Designing a minibinder for a Roseivivax HPt domain-containing protein

The target is an HPt domain-containing protein from Roseivivax, or possibly one domain of it. Its site consists of helices and an adjoining loop, with hydrophobic side chains among charged ones.

Target sequence: MSCVHSDPLETALSNYFDCRGNAYLALPAVLDHVKDCPDMRKCAHRLQSDFETCSLMTQREASDLARLLRALEKDIAAGTRQQYVDDEYSLDIGGYETVLSDVARHLTGVMRPLRELQKASRRVEQAIAVDRELLRLRG

Starting minibinder, 84 residues: MLTAEEYVEKMKYYAKQFAEVVELLEEAKESEDKDKELIKYYAEKKRELTIKYLETHKELKKNHPDDEYAKMSPVIAFTILLLQ

Predicted structure:
């Protein structure tokens, strides 16, 4: 039986598990990007193992995800700055188009699945909190 | 003449549009239908956005040379603006 009050939590959970699967599929690419950072590799491996199961996100998983996202942002920014300092990077329009496409694909393919999972987890927490308050008021 | 903030907002707009067009172009190329006119449209749009983005950065650099984004290469600025 379907009712209006179950739809928001069910929708949030369905979206969360979709995002968890997408993040799991993105982790091999993440591992390539952090291959030279042992702490972040351990973090990514823990998430890879955790995401093999259909479960809600624990506080430790959320912390690991946030740490990994922050590290990826810093690594991408540092690598870009080291390679392209000031106007020293001289390309024609086609060269810039290729480089900008690679940057866009990198950020979309590596960062977005992890960020969407983080958002989806927060929405589930919010939906659970509302559902608990409604049950408390009934009881 | 625009303010530095107005130039940076245009750069950010073009960068985000560029990233969306990249995604749409890849989806069109992977489609079973392989709509060649749609692929051509997005490829042309991607080139247009590249030009607009780079021209906006040049104007920012010319008119506001002390601005933080004006001092960056256009690739570094693009990366930072997409992360926002």

All structures and binding effects described here are computed, and none has been measured. Each mutant is made from, and compared with, the best design so far, called the working design. Residues belong to the binder unless identified as the target's.

1. What does Y53R/L54Y do in helix 2? Prediction: the mutant is predicted to bind more weakly and is set aside. Originally, Leu54 rests against target Tyr96 and Tyr53 grazes target Leu100. The mutant cannot be placed reliably, so its contacts offer no explanation.

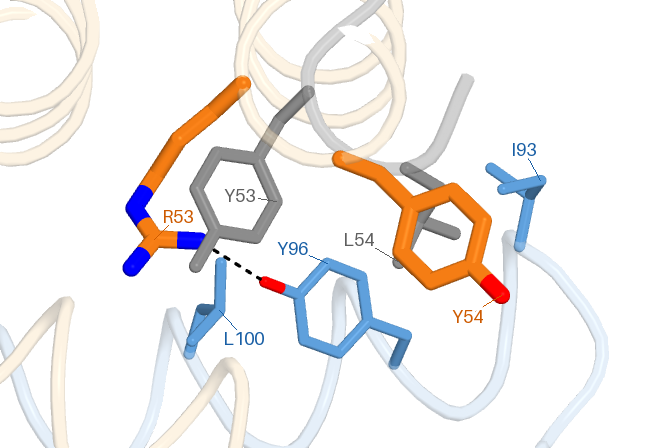
L54Y and Y53R near target Ile93, Tyr96 and Leu100, with old side chains gray, new ones orange and target residues blue. Dashes in these pictures mark polar contacts in a single prediction; the description keeps to bonds found in a majority of the models.

2. How does K46Y/V75F fare? Prediction: computed binding is much weaker, so the starting design stays. Lys46 hydrogen-bonds to target Ser101, while Val75 in helix 3 nestles among target Tyr84, Tyr96 and Val99. Aromatic rings may crowd these places, though the mutant's position is uncertain.

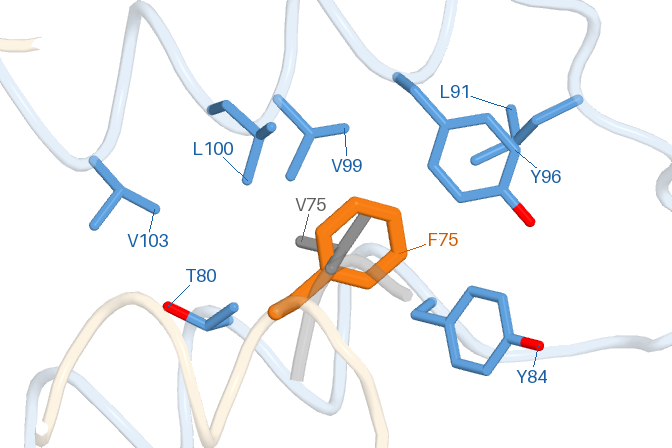
V75F among target Tyr84, Tyr96, Val99 and Leu100.

3. What follows from R47T/M72W/T79F? Prediction: modelled binding is about the same, and nothing is kept. Thr47 replaces a salt bridge to target Glu97 with a hydrogen bond, and loop residue Trp72 finds no lasting partner. Phe79 gives up target Thr80 but reaches target Ile76, Ala77 and Leu107. Gains and losses may cancel.

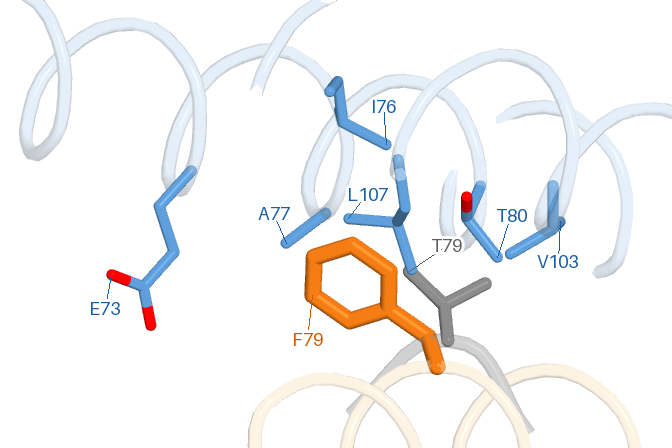
T79F beside target Ile76, Ala77, Thr80, Val103 and Leu107.

4. Does E26Q/K71E alter binding? Prediction: computed binding is essentially unchanged, and the working design stands. Gln26 in helix 1 loses the salt bridge to target Arg105, and loop position 71 loses a glancing contact with target Asp86. Neither interaction appears essential.

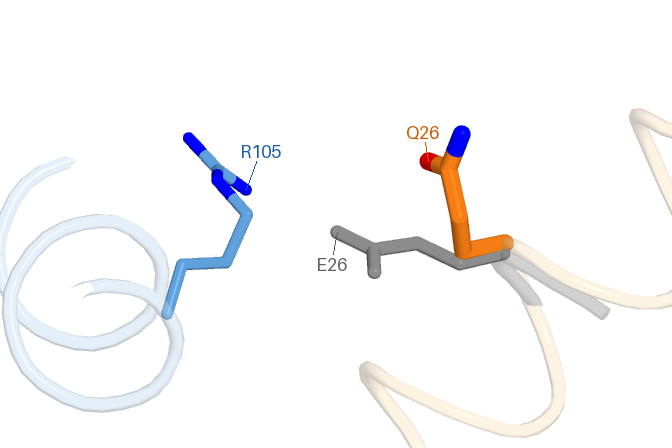
E26Q with target Arg105.

5. What is the effect of A19I/S73N? Prediction: this mutant is predicted to bind more tightly and becomes the working design. In helix 1, Ala19 only skims target Ala104, whereas the larger Ile19 covers target Ala104, Leu107 and Thr108. Loop position 73 shifts from target Asp86 to target Tyr84, and His57 and Lys58 gain hydrogen bonds to target Tyr89. Either change could be responsible.

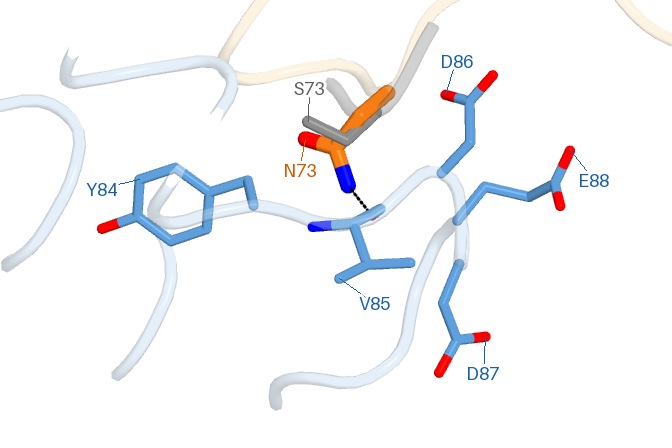
S73N alongside target Tyr84, Val85 and Asp86.

6. Where does E20D/E26Y/V75M lead? Prediction: the combination is computed to be unfavorable and is dropped. Positions 20 and 26 lose their salt bridges to target Arg112 and Arg105. Met75 keeps valine's partners, but neighboring Pro74 leaves target Tyr96, perhaps displaced by the longer side chain.

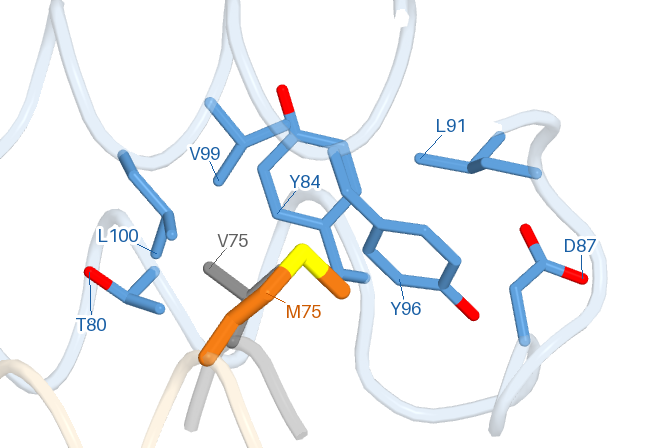
V75M amid target Tyr84, Tyr96, Val99 and Leu100.

7. How about E23I/F78I/I80F? Prediction: weaker binding is expected, so none is retained. Ile23 still meets target Thr108 but cannot form glutamate's salt bridge with target Arg112. In helix 3, the smaller Ile78 loses target Val103, while Phe80 gains target Ala77, apparently too little to compensate.

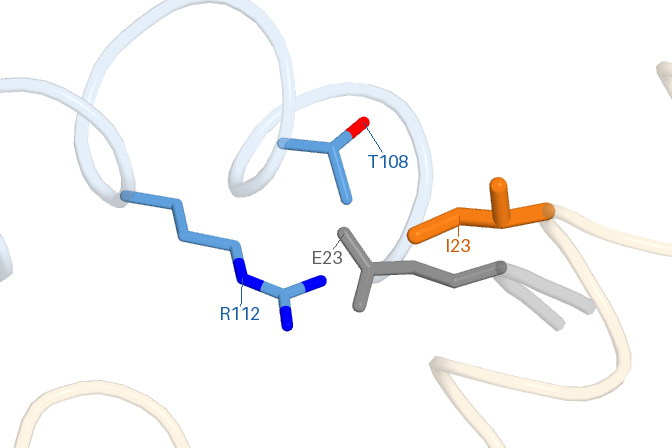
E23I facing target Thr108 and Arg112.

8. What happens with E23V/K46Y/L83Y? Prediction: the mutant is predicted to bind far more weakly and is discarded. Val23 forfeits the salt bridge to target Arg112, Tyr46 the hydrogen bond to target Ser101, and Tyr83 a backbone hydrogen bond with target Arg115. All three still touch the target, which suggests that contact alone does not replace these polar links.

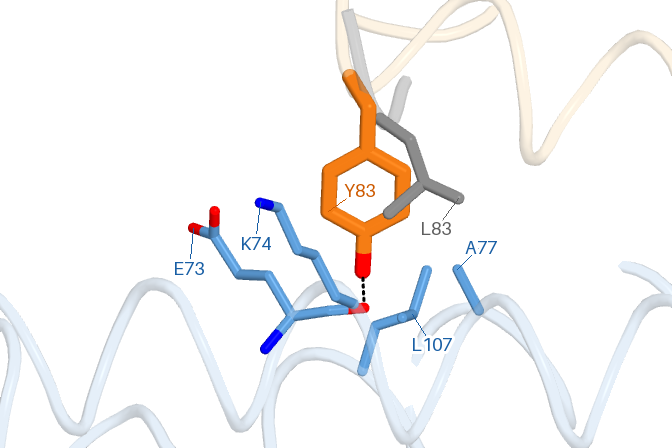
L83Y near target Glu73, Ala77 and Leu107, with the old binder overlaid on the new pose.

9. How does E55K/E68K/I80L compare? Prediction: the set is computed to be favorable and is carried forward. Ile80 merely brushes target Arg81, whereas Leu80, which branches farther from the backbone, settles against target Ala77 and Arg81. Positions 55 and 68 make no persistent contact before or after. Better packing is a plausible cause, although the charge reversals may contribute.

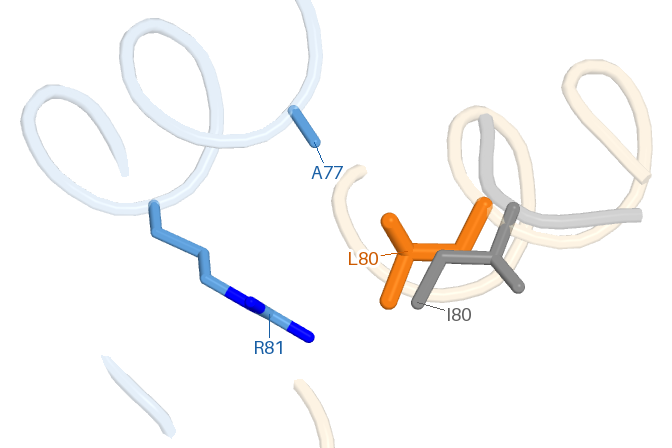
I80L next to target Ala77 and Arg81.

10. What comes of R47K/V75L? Prediction: modelled binding is much weaker, and both are rejected. Lys47 remains positive but loses arginine's salt bridge to target Glu97 and its contact with target Ile93. Leu75 retains valine's partners, yet His57, Lys61 and Pro74 stop packing against target Tyr89. The extra bulk may disturb the fit along that loop.

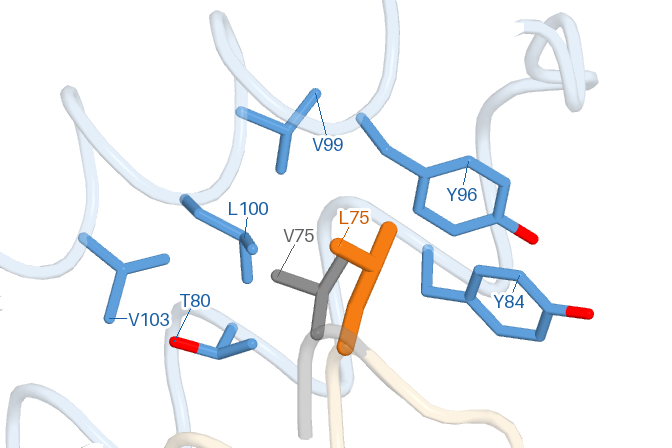
V75L among target Tyr84, Tyr96, Val99 and Leu100.

11. Does Y53F/I76V make a difference? Prediction: computed binding is stronger, and both join the working design. Phe53 loses a faint contact with target Leu100, while the smaller Val76 keeps target Thr80, Arg81 and Tyr84. These contacts do not explain the gain, though a new hydrogen bond from Asn73 to target Asp86 may help.

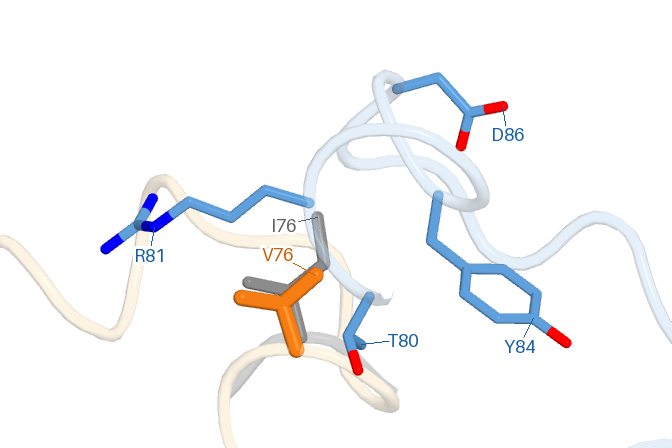
I76V beside target Thr80, Arg81, Tyr84 and Asp86.

12. What does L54A/K58M bring to helix 2? Prediction: the pair is computed to be unfavorable and is left behind. Ala54 no longer reaches target Tyr96, instead touching target Tyr89 and making a backbone hydrogen bond with it, as position 58 loses its own. Leucine's hydrophobic cover may be what is missed.

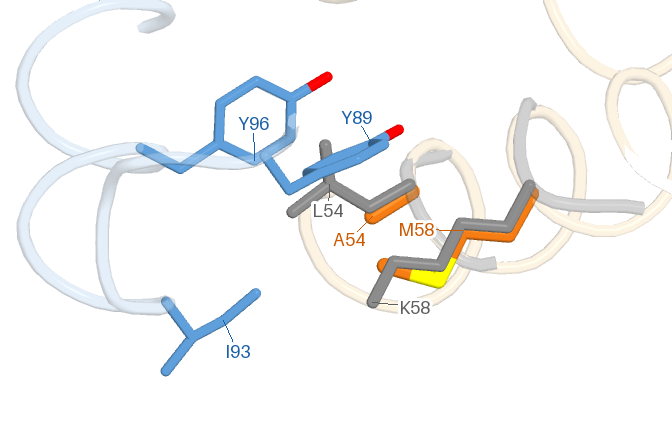
L54A and K58M near target Tyr89, Ile93 and Tyr96.

13. How does binding respond to R47T/L83D? Prediction: it is expected to be far weaker, so the working design holds. Leu83 lies against target Glu73, Ile76, Ala77, Leu107 and Met111. Asp83 keeps only the glutamate, putting negative charges together. Because R47T also appears in the neutral mutant 3, L83D is the likelier cause.

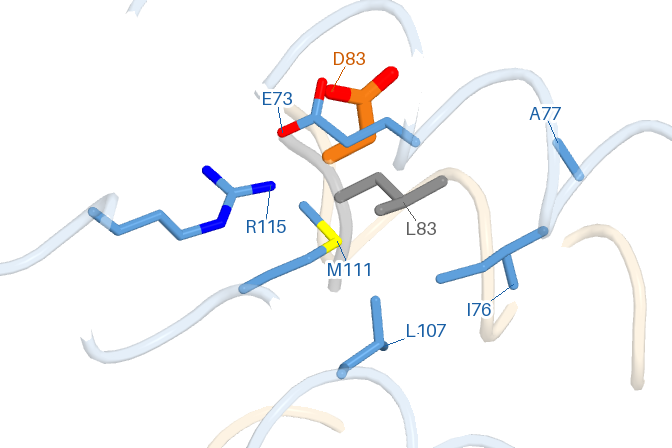
L83D with target Glu73, Ile76, Ala77, Leu107 and Met111.

14. What results from E23K/P74K? Prediction: this mutant is predicted to bind more weakly and is not adopted. Lys23 turns a salt bridge with target Arg112 into a meeting of positive charges. Lys74 keeps proline's contact with target Tyr96 but loses target Tyr89, as does His57. Both effects could be costly.

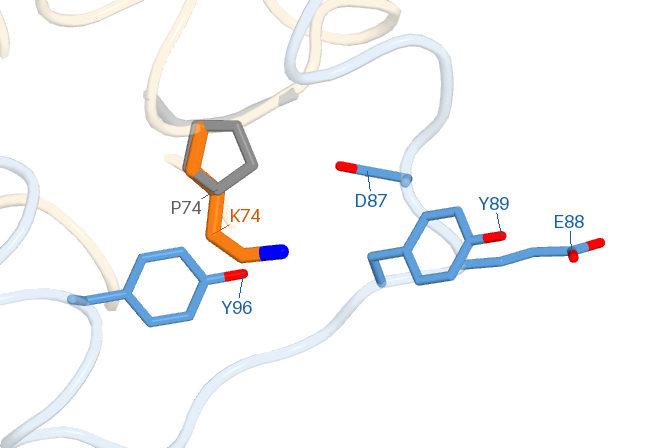
P74K near target Tyr89 and Tyr96.

15. And what of N73K/L83Y? Prediction: the changes are computed to be strongly unfavorable, and neither is kept. Lys73 still bonds to the backbone of target Asp86 but loses asparagine's other bond to it and the contact with target Tyr84. Tyr83 loses target Ile76 and Ala77 and the backbone hydrogen bond with target Arg115, suggesting that its ring fits less well than leucine.

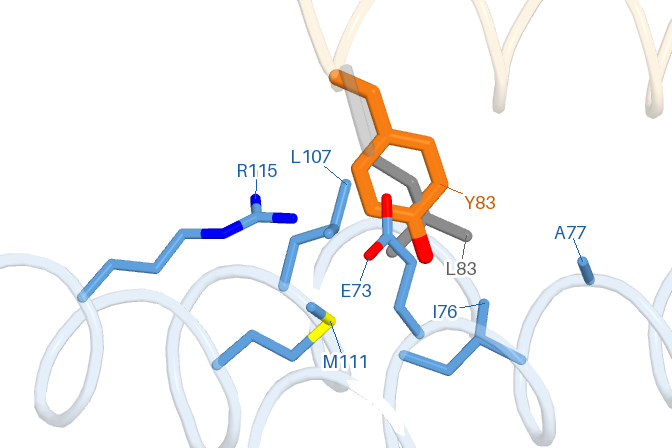
L83Y amid target Glu73, Leu107, Met111 and Arg115.

16. How does F18W/I19F play out in helix 1? Prediction: much weaker binding is computed, leaving the working design in place. Trp18 loses target Ser101, and Phe19 trades target Thr108 for target Arg112. Val22, Glu23 and Glu26 also shed contacts, as though the larger rings shift the helix.

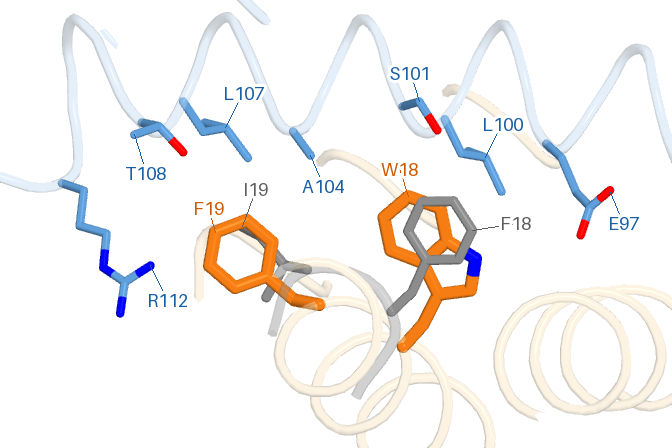
F18W and I19F facing target Leu100, Ser101, Ala104, Thr108 and Arg112.

17. What does N73S/L80A do? Prediction: modelled binding is far weaker, and the pair is passed over. Ser73 only skirts target Val85 and Asp86, without asparagine's hydrogen bonds, and Ala80 falls short of target Ala77. Both side chains may be too small.

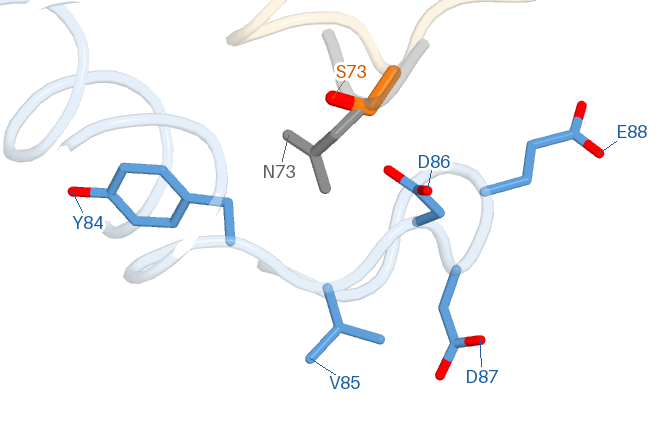
N73S alongside target Tyr84, Val85 and Asp86.

The best design overall is mutant 11, which carries A19I/Y53F/E55K/E68K/S73N/I76V/I80L and is predicted to bind much more tightly than the start, with a confidently modelled interface.

Final sequence: MLTAEEYVEKMKYYAKQFIEVVELLEEAKESEDKDKELIKYYAEKKRELTIKFLKTHKELKKNHPDDKYAKMNPVVAFTLLLLQ

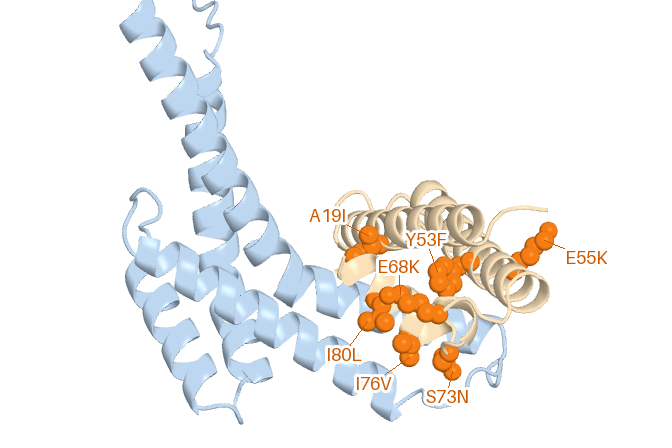
The final complex, with the target pale blue, the binder pale orange and side chains that differ from the start as orange spheres.

The predictions favor closely sized hydrophobic side chains along the target's helices. Phe18 and Ile19 cover the region around target Ala104, Leu54 and Val75 meet target Tyr96, and Phe78 spans target Leu100 and Val103. Val76, Leu80 and Leu83 extend this surface from target Tyr84 to target Ala77 and Met111.

Around that core, they favor complementary polar groups: Glu23 for target Arg112, Lys46 for target Ser101, Arg47 for target Glu97 and Asn73 for target Asp86. His57, Lys58, Lys61 and Pro74 gather around target Tyr89.

They disfavor larger rings at 18 and 19, tyrosine at 46, side chains larger than valine at 75, alanine at 54 or 80, lysine at 23, and aspartate or tyrosine at 83. Since every mutant combines changes, each of these preferences remains an inference.